The target is a bacterial protein containing a DUF3850 domain. Its binding site is a largely helical surface toward the N-terminus, where hydrophobic side chains lie among charged ones.

Target sequence: MPYLTNKEVQIISFLIKDGIKAFDFRGGFSDCWFTEKESNELANKIEKLSDVILERDRDEFWYENEDNDRIHHLKILPEYFEAVVSGNKCFEIRKNDRGYKVGDILRLNEYEDGKYTGNFHVAEITYITDYAQQDGYVVLGIK

The starting design is a 66-residue minibinder that meets this surface mainly through its second and third helices.

Starting sequence: PMSRREIERMISQIVDKIAKRAGMSERTVELIKAAIERVMEHLTRKELGMLLFLLSVLGFRLRRRQ

Structure prediction before any mutation:
């Protein structure tokens, strides 16, 4: 059996919470065979099943000690979001304020006019360089 | 009506699909699938159905942009 970390359980909890948001955004719970309350209870149950020590921040994903499985929550404007989703843009230029590493996961949240739209895209960092960048900035190759 | 085991297989399949579409490494996909199997051991049949449905909604949203 592969070695499990808190990061894997966090990703599952993250996927469930995103599914709830996506369904709620469409008003789907009004005619659903289960309620939004029941969905939140499920997400909480799964979160409690993880044997994790977490740094909790409402604006950030939970962290682990394994460097290659970290998840970074980033905002992205709709124009750039579409370019990434379409495959035309395979990189992100960001201030390296989080110690990005190859193998880390980006959750790119579409954000417009001070609000999250509810759309997101998950990508893996495959390459990092600071070539020709301002100090403190990196180019993240993503797929 | 689907059996519990059938629901569990579908959840594992859709998690695999979501993770691969997200570009996660083969190792990361393997670990996430192992984790979901451990989580599912603690869920009721209704909770498994809810999990499958919510992950399917997420998977459908990701495909809509194509």
């Amino acid at each position: 059996m592969p070695y499990l970390t808190n990061k894997e359980v966090q990703i599952i909890s993250f996927l469930i919470k995103d599914g709830i948001k996506a369904f709620d955004f469409r008003g789907g719970f009004s005619d659903c065979w289960f309620t939004e309350k029941e969905s939140n209870e499920l997400a909480n149950k799964i979160e409690k099943l993880s044997d994790v020590i977490l740094e909790r921040d409402r604006d950030e994903f939970w962290y682990e000690n394994e460097d290659n499985d970290r998840i970074h929550h980033l905002k992205i404007l709709p124009e750039y979001f579409e370019a990434v989703v379409s495959g035309n843009k395979c990189f992100e230029i960001r201030k390296n304020d989080r110690g990005y590493k190859v193998g880390d996961i980006l959750r790119l949240n579409e954000y417009e006019d001070g609000k999250y739209t509810g759309n997101f895209h998950v990508a893996e960092i495959t390459y990092i360089t600071d070539y020709a960048q301002q100090d403190g900035y990196v180019v993240l190759g993503i797929k | 009506p689907m059996s519990r085991r059938e629901i569990e297989r579908m959840i594992s399949q859709i998690v695999d699909k979501i993770a691969k579409r997200a570009g996660m490494s083969e190792r990361t996909v393997e670990l996430i699938k192992a984790a979901i199997e451990r989580v599912m051991e603690h869920l009721t049949r209704k909770e498994l159905g809810m999990l499958l449905f919510l992950l399917s909604v997420l998977g459908f949203r990701l495909r809509r942009r194509q």

All structures and outcomes here are computed predictions, not laboratory measurements. Each candidate makes changes to the best binder so far, called the template, and is compared with it.

## Candidate 1: E47I + G49N

In binder helix 3, Glu47 lies against target Leu42 and forms a salt bridge with target Lys45, while Gly49 grazes target Trp33. What is the predicted effect of E47I + G49N on binding?

Result: Strongly negative. The binder can no longer be placed reliably. Losing the salt bridge may be responsible, but neither change is tested alone.

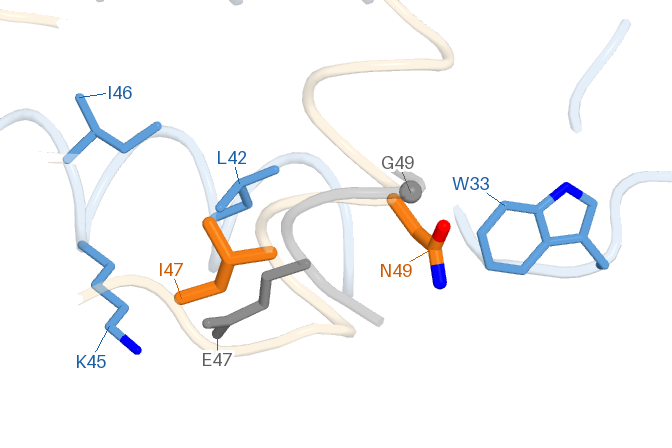
E47I + G49N laid onto the template's pose, with old side chains gray, new ones orange, and target Trp33, Leu42, Lys45 and Ile46 blue. These views use one predicted model apiece and draw its polar contacts as dashes; the text counts only contacts that most of the models share.

## Candidate 2: S25E + E47A

Binder Ser25, in a loop, makes a backbone hydrogen bond with target Glu124, and binder Glu47 pairs with target Lys45. Is S25E + E47A predicted to be at least as good as the template?

Result: No, it falls far short. No dependable binding arrangement emerges. A second nonpolar replacement suggests that position 47 needs a polar group, though S25E may contribute.

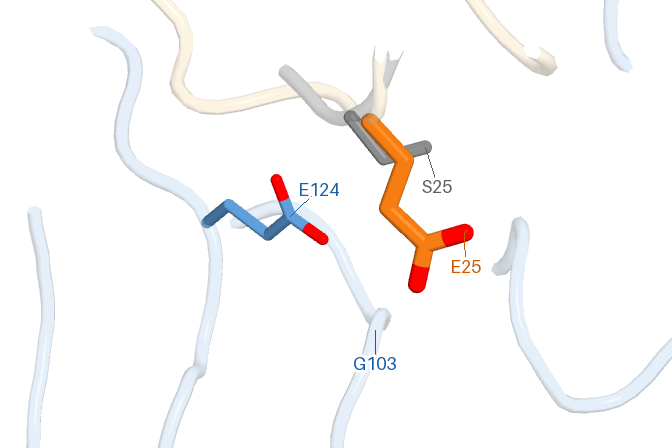
S25E laid onto the template's pose, near target Gly103 and Glu124.

## Candidate 3: F53A

Phe53, in binder helix 3, rests against target Phe23 and Phe34. Is F53A expected to increase affinity?

Result: No; little change is expected. Ala53 still touches target Phe34, the binder shifts, and its Leu54 reaches target Phe23, perhaps compensating for the missing ring.

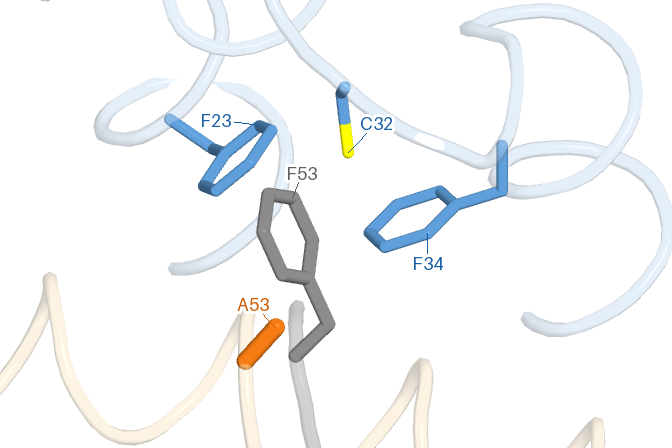
F53A with target Phe23, Cys32 and Phe34.

## Candidate 4: A35E + L54F

Ala35, in binder helix 2, touches target Glu8, and Leu54, in helix 3, touches target Ile20 and Phe34. Is A35E + L54F a predicted downgrade?

Result: No, essentially a lateral move. In a shifted pose, Phe54 also reaches target Gly19, Phe23 and Ser39, but Glu35 sits near the like charge of target Asp51. Added packing and repulsion may cancel.

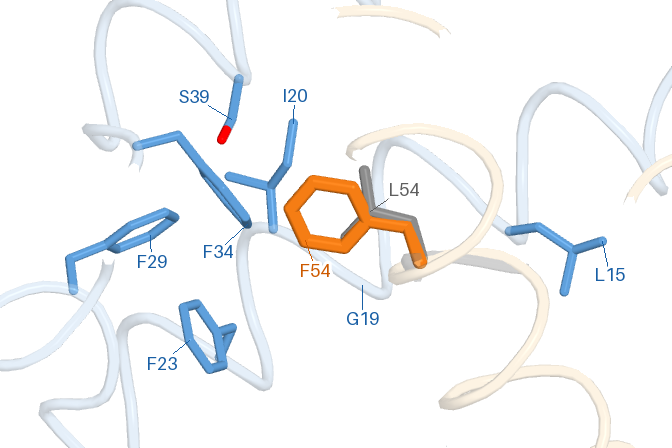
L54F among target Gly19, Ile20, Phe23, Phe34 and Ser39, with the template laid onto the new pose.

## Candidate 5: L31N + R64A

Leu31, in binder helix 2, contacts target Pro2 and Glu8, while binder loop residue Arg64 has no consistent partner. How is L31N + R64A predicted to affect binding?

Result: Neutral. Asn31 keeps the contact with target Glu8, and Ala64 stays free. Neither original side chain appears essential.

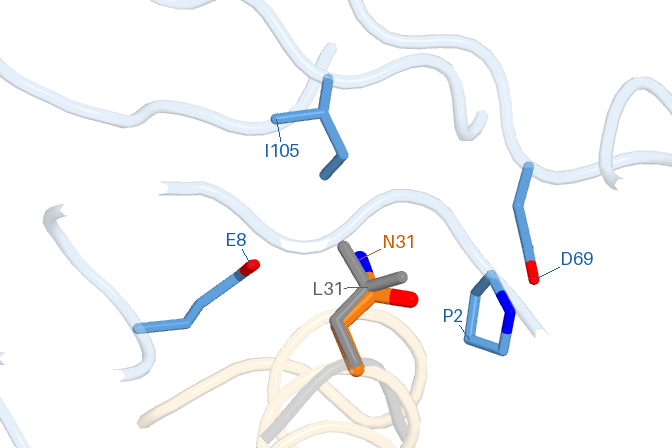
L31N near target Pro2 and Glu8, with the template laid onto the new pose.

## Candidate 6: E30P + M50L

Glu30, in binder helix 2, brushes target Pro2. Met50, in helix 3, nestles among target Trp33, Phe34, Glu38 and Leu42. Is E30P + M50L predicted to match or beat the template?

Result: No, it falls short. Its placement is uncertain. Proline may disturb the helix, or branched leucine may fit poorly where flexible methionine sits.

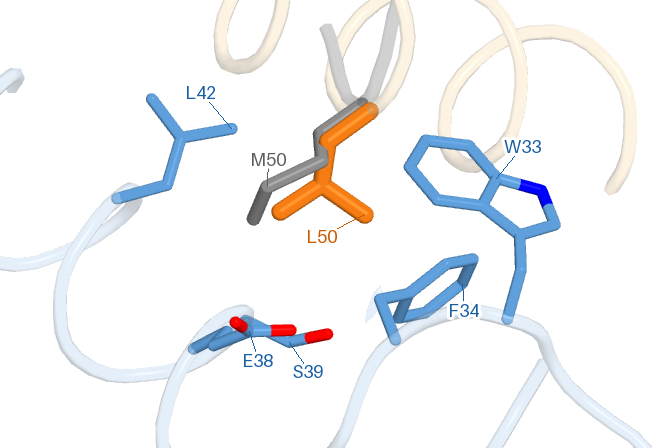
M50L among target Trp33, Phe34, Glu38 and Leu42.

## Candidate 7: F53L + L54Y + R61Y

Binder Phe53 and Leu54 together cover target Ile20, Phe23 and Phe34, and binder loop residue Arg61 touches target Ala22. Should F53L + L54Y + R61Y raise the computed affinity?

Result: No; a decrease is expected. The model finds no convincing pose. Burying the hydroxyl of Tyr54 could be costly where phenylalanine seems tolerated, but the changes cannot be separated.

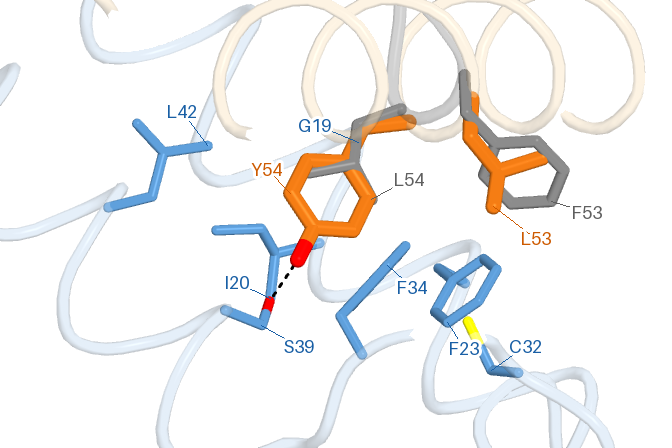
F53L + L54Y near target Ile20, Phe23 and Phe34.

## Candidate 8: M50G + F60Y

Binder Met50 fills the pocket beside target Trp33 and Phe34, while binder loop residue Phe60 skims target Arg26. Does the prediction make M50G + F60Y a downgrade?

Result: Yes, a downgrade. No reliable pose remains. Glycine would empty the pocket and loosen the helix, making it the likelier cause.

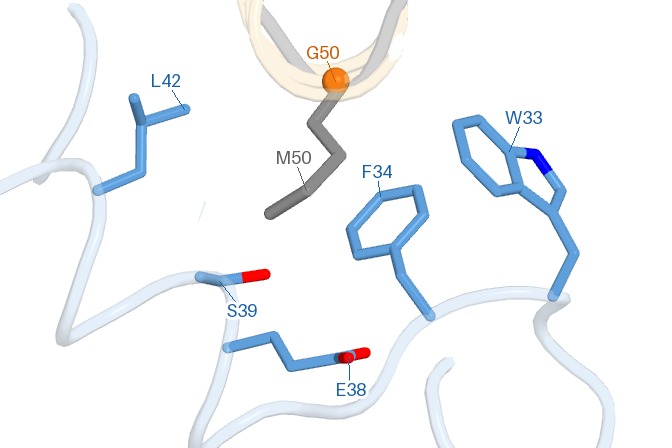
M50G laid onto the template's pose, among target Trp33, Phe34, Glu38 and Leu42.

## Candidate 9: L43S + F53A + R65Q

Leu43, in the loop between binder helices 2 and 3, contacts target Leu42, Lys45 and Ile46. Binder Phe53 meets target Phe23 and Phe34, and Arg65, in the binder's tail, touches target Val85. What is the modelled effect of L43S + F53A + R65Q on binding?

Result: Negative. The new contacts cannot be assigned with confidence. Since F53A alone is neutral, suspicion falls on the other changes, particularly the loss of hydrophobic packing at position 43.

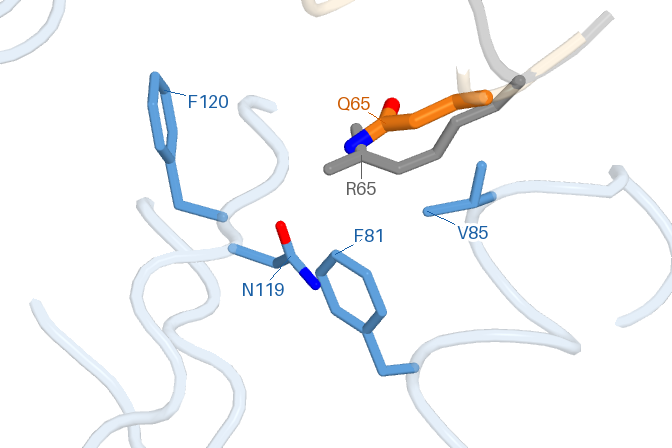
R65Q with target Phe81, Val85, Asn119 and Phe120.

## Candidate 10: M50Y

Binder Met50 sits against target Trp33, Phe34, Glu38 and Leu42. With the template as the bar, is M50Y predicted to clear it?

Result: No, it misses by a wide margin. This change alone leaves the binder without a trustworthy pose. The pocket probably cannot accommodate a rigid, bulky ring in place of a slender chain.

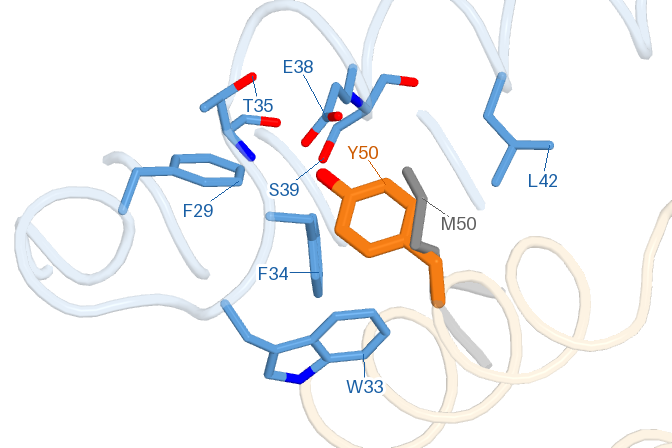
M50Y laid onto the template's pose, among target Trp33, Phe34, Glu38 and Leu42.

## Candidate 11: R38K + F53A

Arg38, in binder helix 2, leans on target Leu4, and binder Phe53 on target Phe23 and Phe34. Is R38K + F53A expected to increase affinity?

Result: Yes, an increase is expected, and both changes enter the template. Lys38 keeps target Leu4, adds target Ile53 and forms a salt bridge with target Asp57. Ala53 retains target Phe34 while binder Leu54 picks up target Phe23. Because F53A alone is neutral, the lysine probably drives the gain.

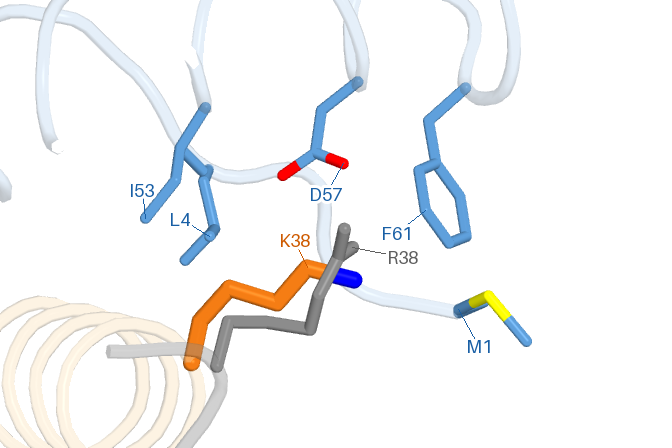
R38K with target Leu4, Ile53 and Asp57.

## Candidate 12: A35Q + E47Q

Binder Ala35 now touches target Leu4 and Glu8, and binder Glu47 still pairs with target Lys45. Should A35Q + E47Q count as a predicted downgrade?

Result: No, it is about level. The pose shifts, and Gln35 makes only glancing contacts. Gln47 stays against target Leu42 and hydrogen-bonds to target Lys45, suggesting that a polar partner can stand in for a charged one.

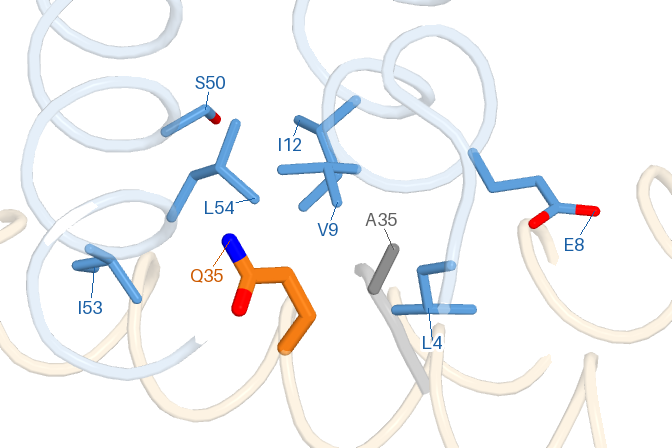
A35Q near target Val9, Ser50, Ile53 and Leu54.

## Candidate 13: K46Y + A53P + V57S

In binder helix 3, Lys46 touches target Trp33 and forms a salt bridge with target Glu38. Binder Ala53 meets target Phe34, and binder Val57 meets target Ala22, Phe23 and Arg26. What effect on binding is predicted for K46Y + A53P + V57S?

Result: Neutral. Tyr46 keeps target Trp33 and hydrogen-bonds to target Glu38, Pro53 touches target Phe23 and Phe34, and Ser57 retains target Ala22 and Phe23. The survival of most contacts may explain the tolerance.

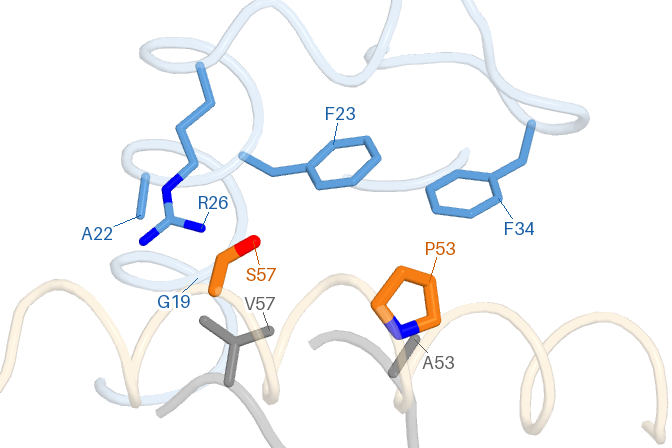
A53P + V57S with target Ala22, Phe23, Arg26 and Phe34.

## Candidate 14: L31D + H42Q + R61Y

Binder Leu31 touches target Glu8. His42, in binder helix 2, contacts target Leu49 and makes a backbone hydrogen bond with target Lys45. Binder Arg61 now hydrogen-bonds to target Gly118 and Asn119. Is L31D + H42Q + R61Y predicted to do at least as well as the template?

Result: No, it falls short. The pose shifts, although Gln42 preserves the histidine's contacts. Asp31 brings a like charge beside target Glu8, and Tyr61 loses the arginine's hydrogen bonds; either could contribute.

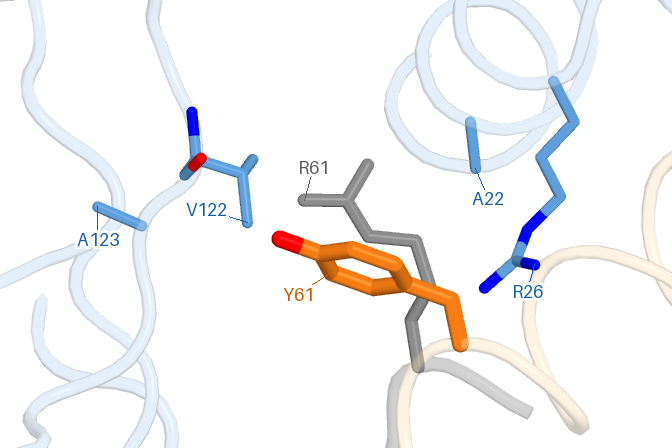
R61Y near target Ala22 and Arg26, with the template laid onto the new pose.

## Candidate 15: I36A + F60L

Ile36, in binder helix 2, rests on target Ile12, and binder Phe60 lightly touches target Arg26. Is higher affinity expected from I36A + F60L?

Result: No; it is expected to stay about the same. Ala36 still reaches target Ile12, and Leu60 has no lasting contact. Binder Ile32 and Ala35 pick up target Glu8 and Val9, respectively, perhaps offsetting the lost bulk.

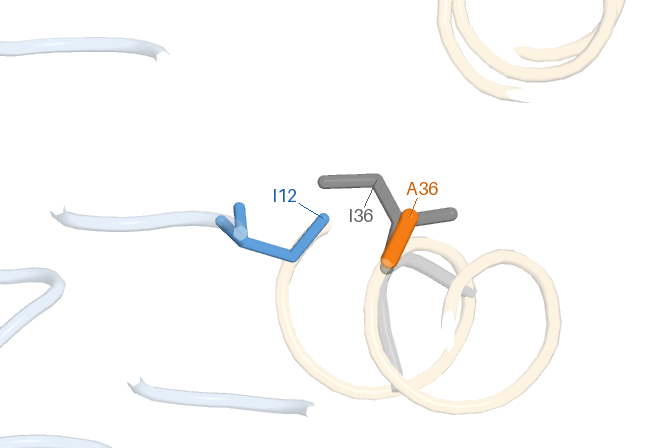
I36A beside target Ile12.

## Candidate 16: I36L

Binder Ile36, still against target Ile12, is exchanged for its isomer leucine. Is I36L a predicted downgrade?

Result: No, an upgrade, and it is carried forward. Leu36 keeps target Ile12, and binder Ile32 gains target Glu8. That gain also appears in the neutral candidate 15, so the contacts do not explain the result. Leucine may suit the helix better while preserving bulk that alanine lacks.

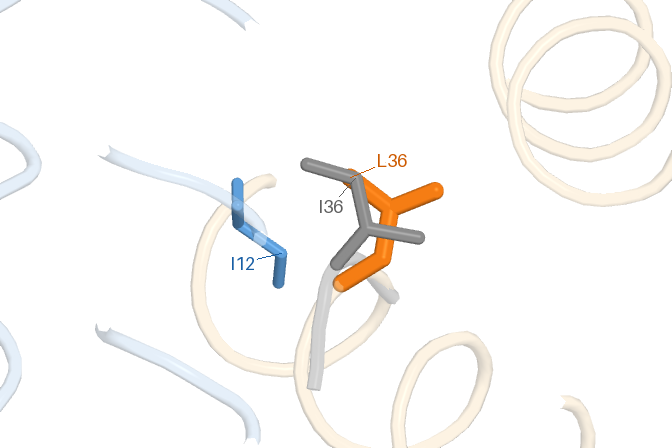
I36L beside target Ile12.

## Candidate 17: A22K + L31D + L51I

Ala22, in binder helix 1, grazes target Lys143. Binder Leu31 touches target Glu8, and Leu51, in binder helix 3, touches target Ile16. What is the predicted effect of A22K + L31D + L51I on binding?

Result: Positive, and all three changes join the template. Ile51 reaches target Leu42 as well as Ile16, though binder Leu43 loses target Leu42. Lys22 only brushes target His121 and Val122, and Asp31 again faces the like charge of target Glu8. Packing at position 51 may help, but no change is isolated. L31D appears in both a loss and a gain, so its own effect is unclear.

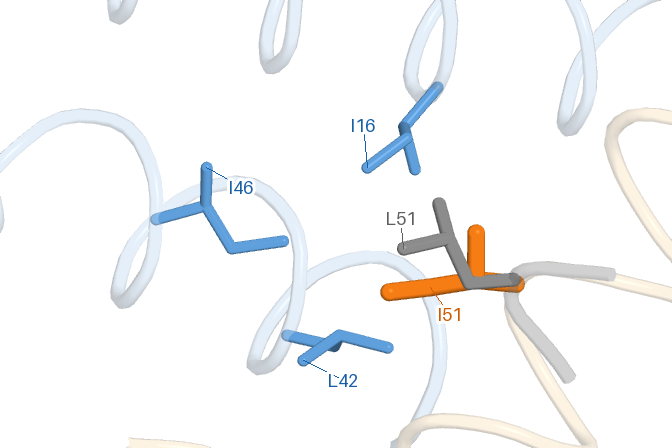
L51I with target Ile16, Leu42 and Ile46.

## Candidate 18: V57K

Binder Val57 lies against target Ala22, Phe23 and Arg26. Is V57K predicted to hold the template's level or better?

Result: No, it falls far below. Lys57 keeps target Ala22 and Phe23 but not Arg26, and binder Leu58 trades target Gly19 for Leu15. A long, positive side chain probably suits neither this hydrophobic patch nor the nearby arginine.

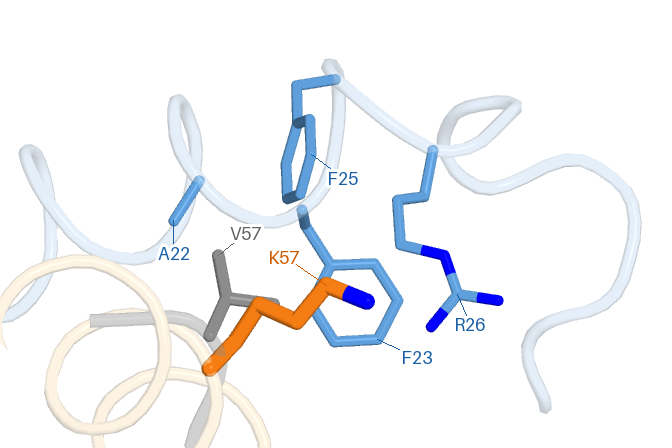
V57K with target Ala22, Phe23, Phe25 and Arg26.

## Candidate 19: V57A + R61K

Binder Val57 contacts target Ala22, Phe23 and Arg26, while binder Arg61 now has no stable partner. Is V57A + R61K expected to increase affinity?

Result: Yes, an increase is expected, and both changes are kept. Ala57 touches target Ala22 and Phe23, and Lys61 remains free. Alanine also gives up target Arg26, so that loss alone is unlikely to explain V57K. A small, helix-favoring residue may fit best, though the contacts show no clear gain and R61K may contribute.

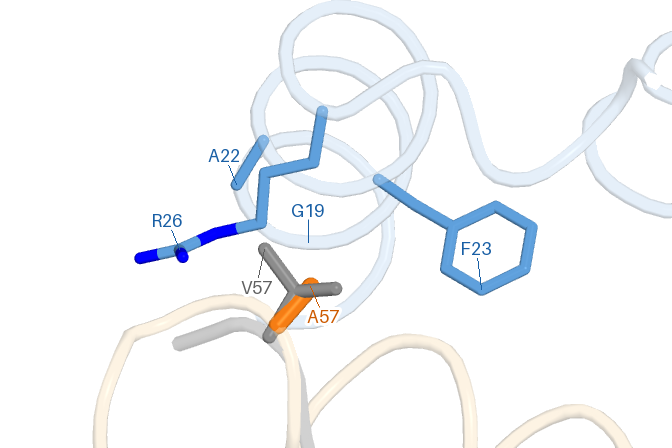
V57A with target Gly19, Ala22, Phe23 and Arg26.

## The resulting design

Candidate 19 is the best overall. It carries A22K + L31D + I36L + R38K + L51I + F53A + V57A + R61K, has a confidently modelled interface, and is predicted to bind far better than the starting design.

Final sequence: PMSRREIERMISQIVDKIAKRKGMSERTVEDIKAALEKVMEHLTRKELGMILALLSALGFKLRRRQ

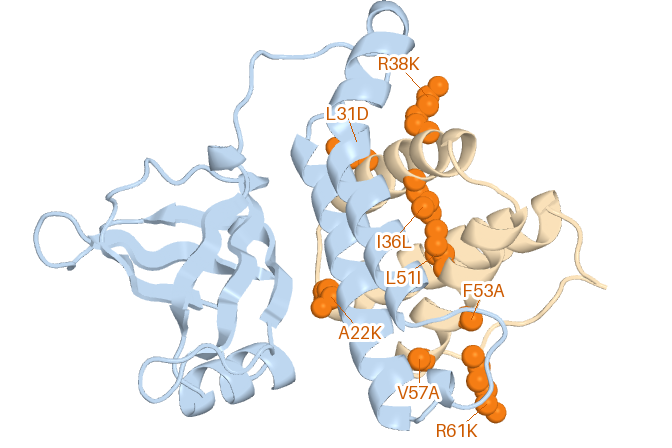
The final complex, with the target pale blue, the binder pale orange, and side chains that differ from the start as orange spheres.

## What this target wants

The predictions favor a hydrophobic face on binder helix 3. Its clearest anchor is Met50, against target Trp33, Phe34, Glu38 and Leu42. Binder Ile51, Leu54, Leu55 and Leu58 extend that face along the target helix from Leu15 to Phe23, and alanine suffices at binder positions 53 and 57.

Aliphatic residues at binder positions 32, 36, 39 and 43 cover target Val9, Ile11, Ile12, Ile46 and Leu49, with leucine preferred at 36. Lysine appears favored at binder position 38, beside target Leu4, although its salt bridge is absent from the final model. Binder positions 46 and 47 supply partners for target Glu38 and Lys45, and either salt bridges or hydrogen bonds seem to serve.

The predictions argue most clearly against tyrosine at binder position 50 and lysine at 57. Less certainly, because other changes accompany them, they also disfavor leucine or glycine at 50, nonpolar residues at 47, serine at 43 and tyrosine at 61.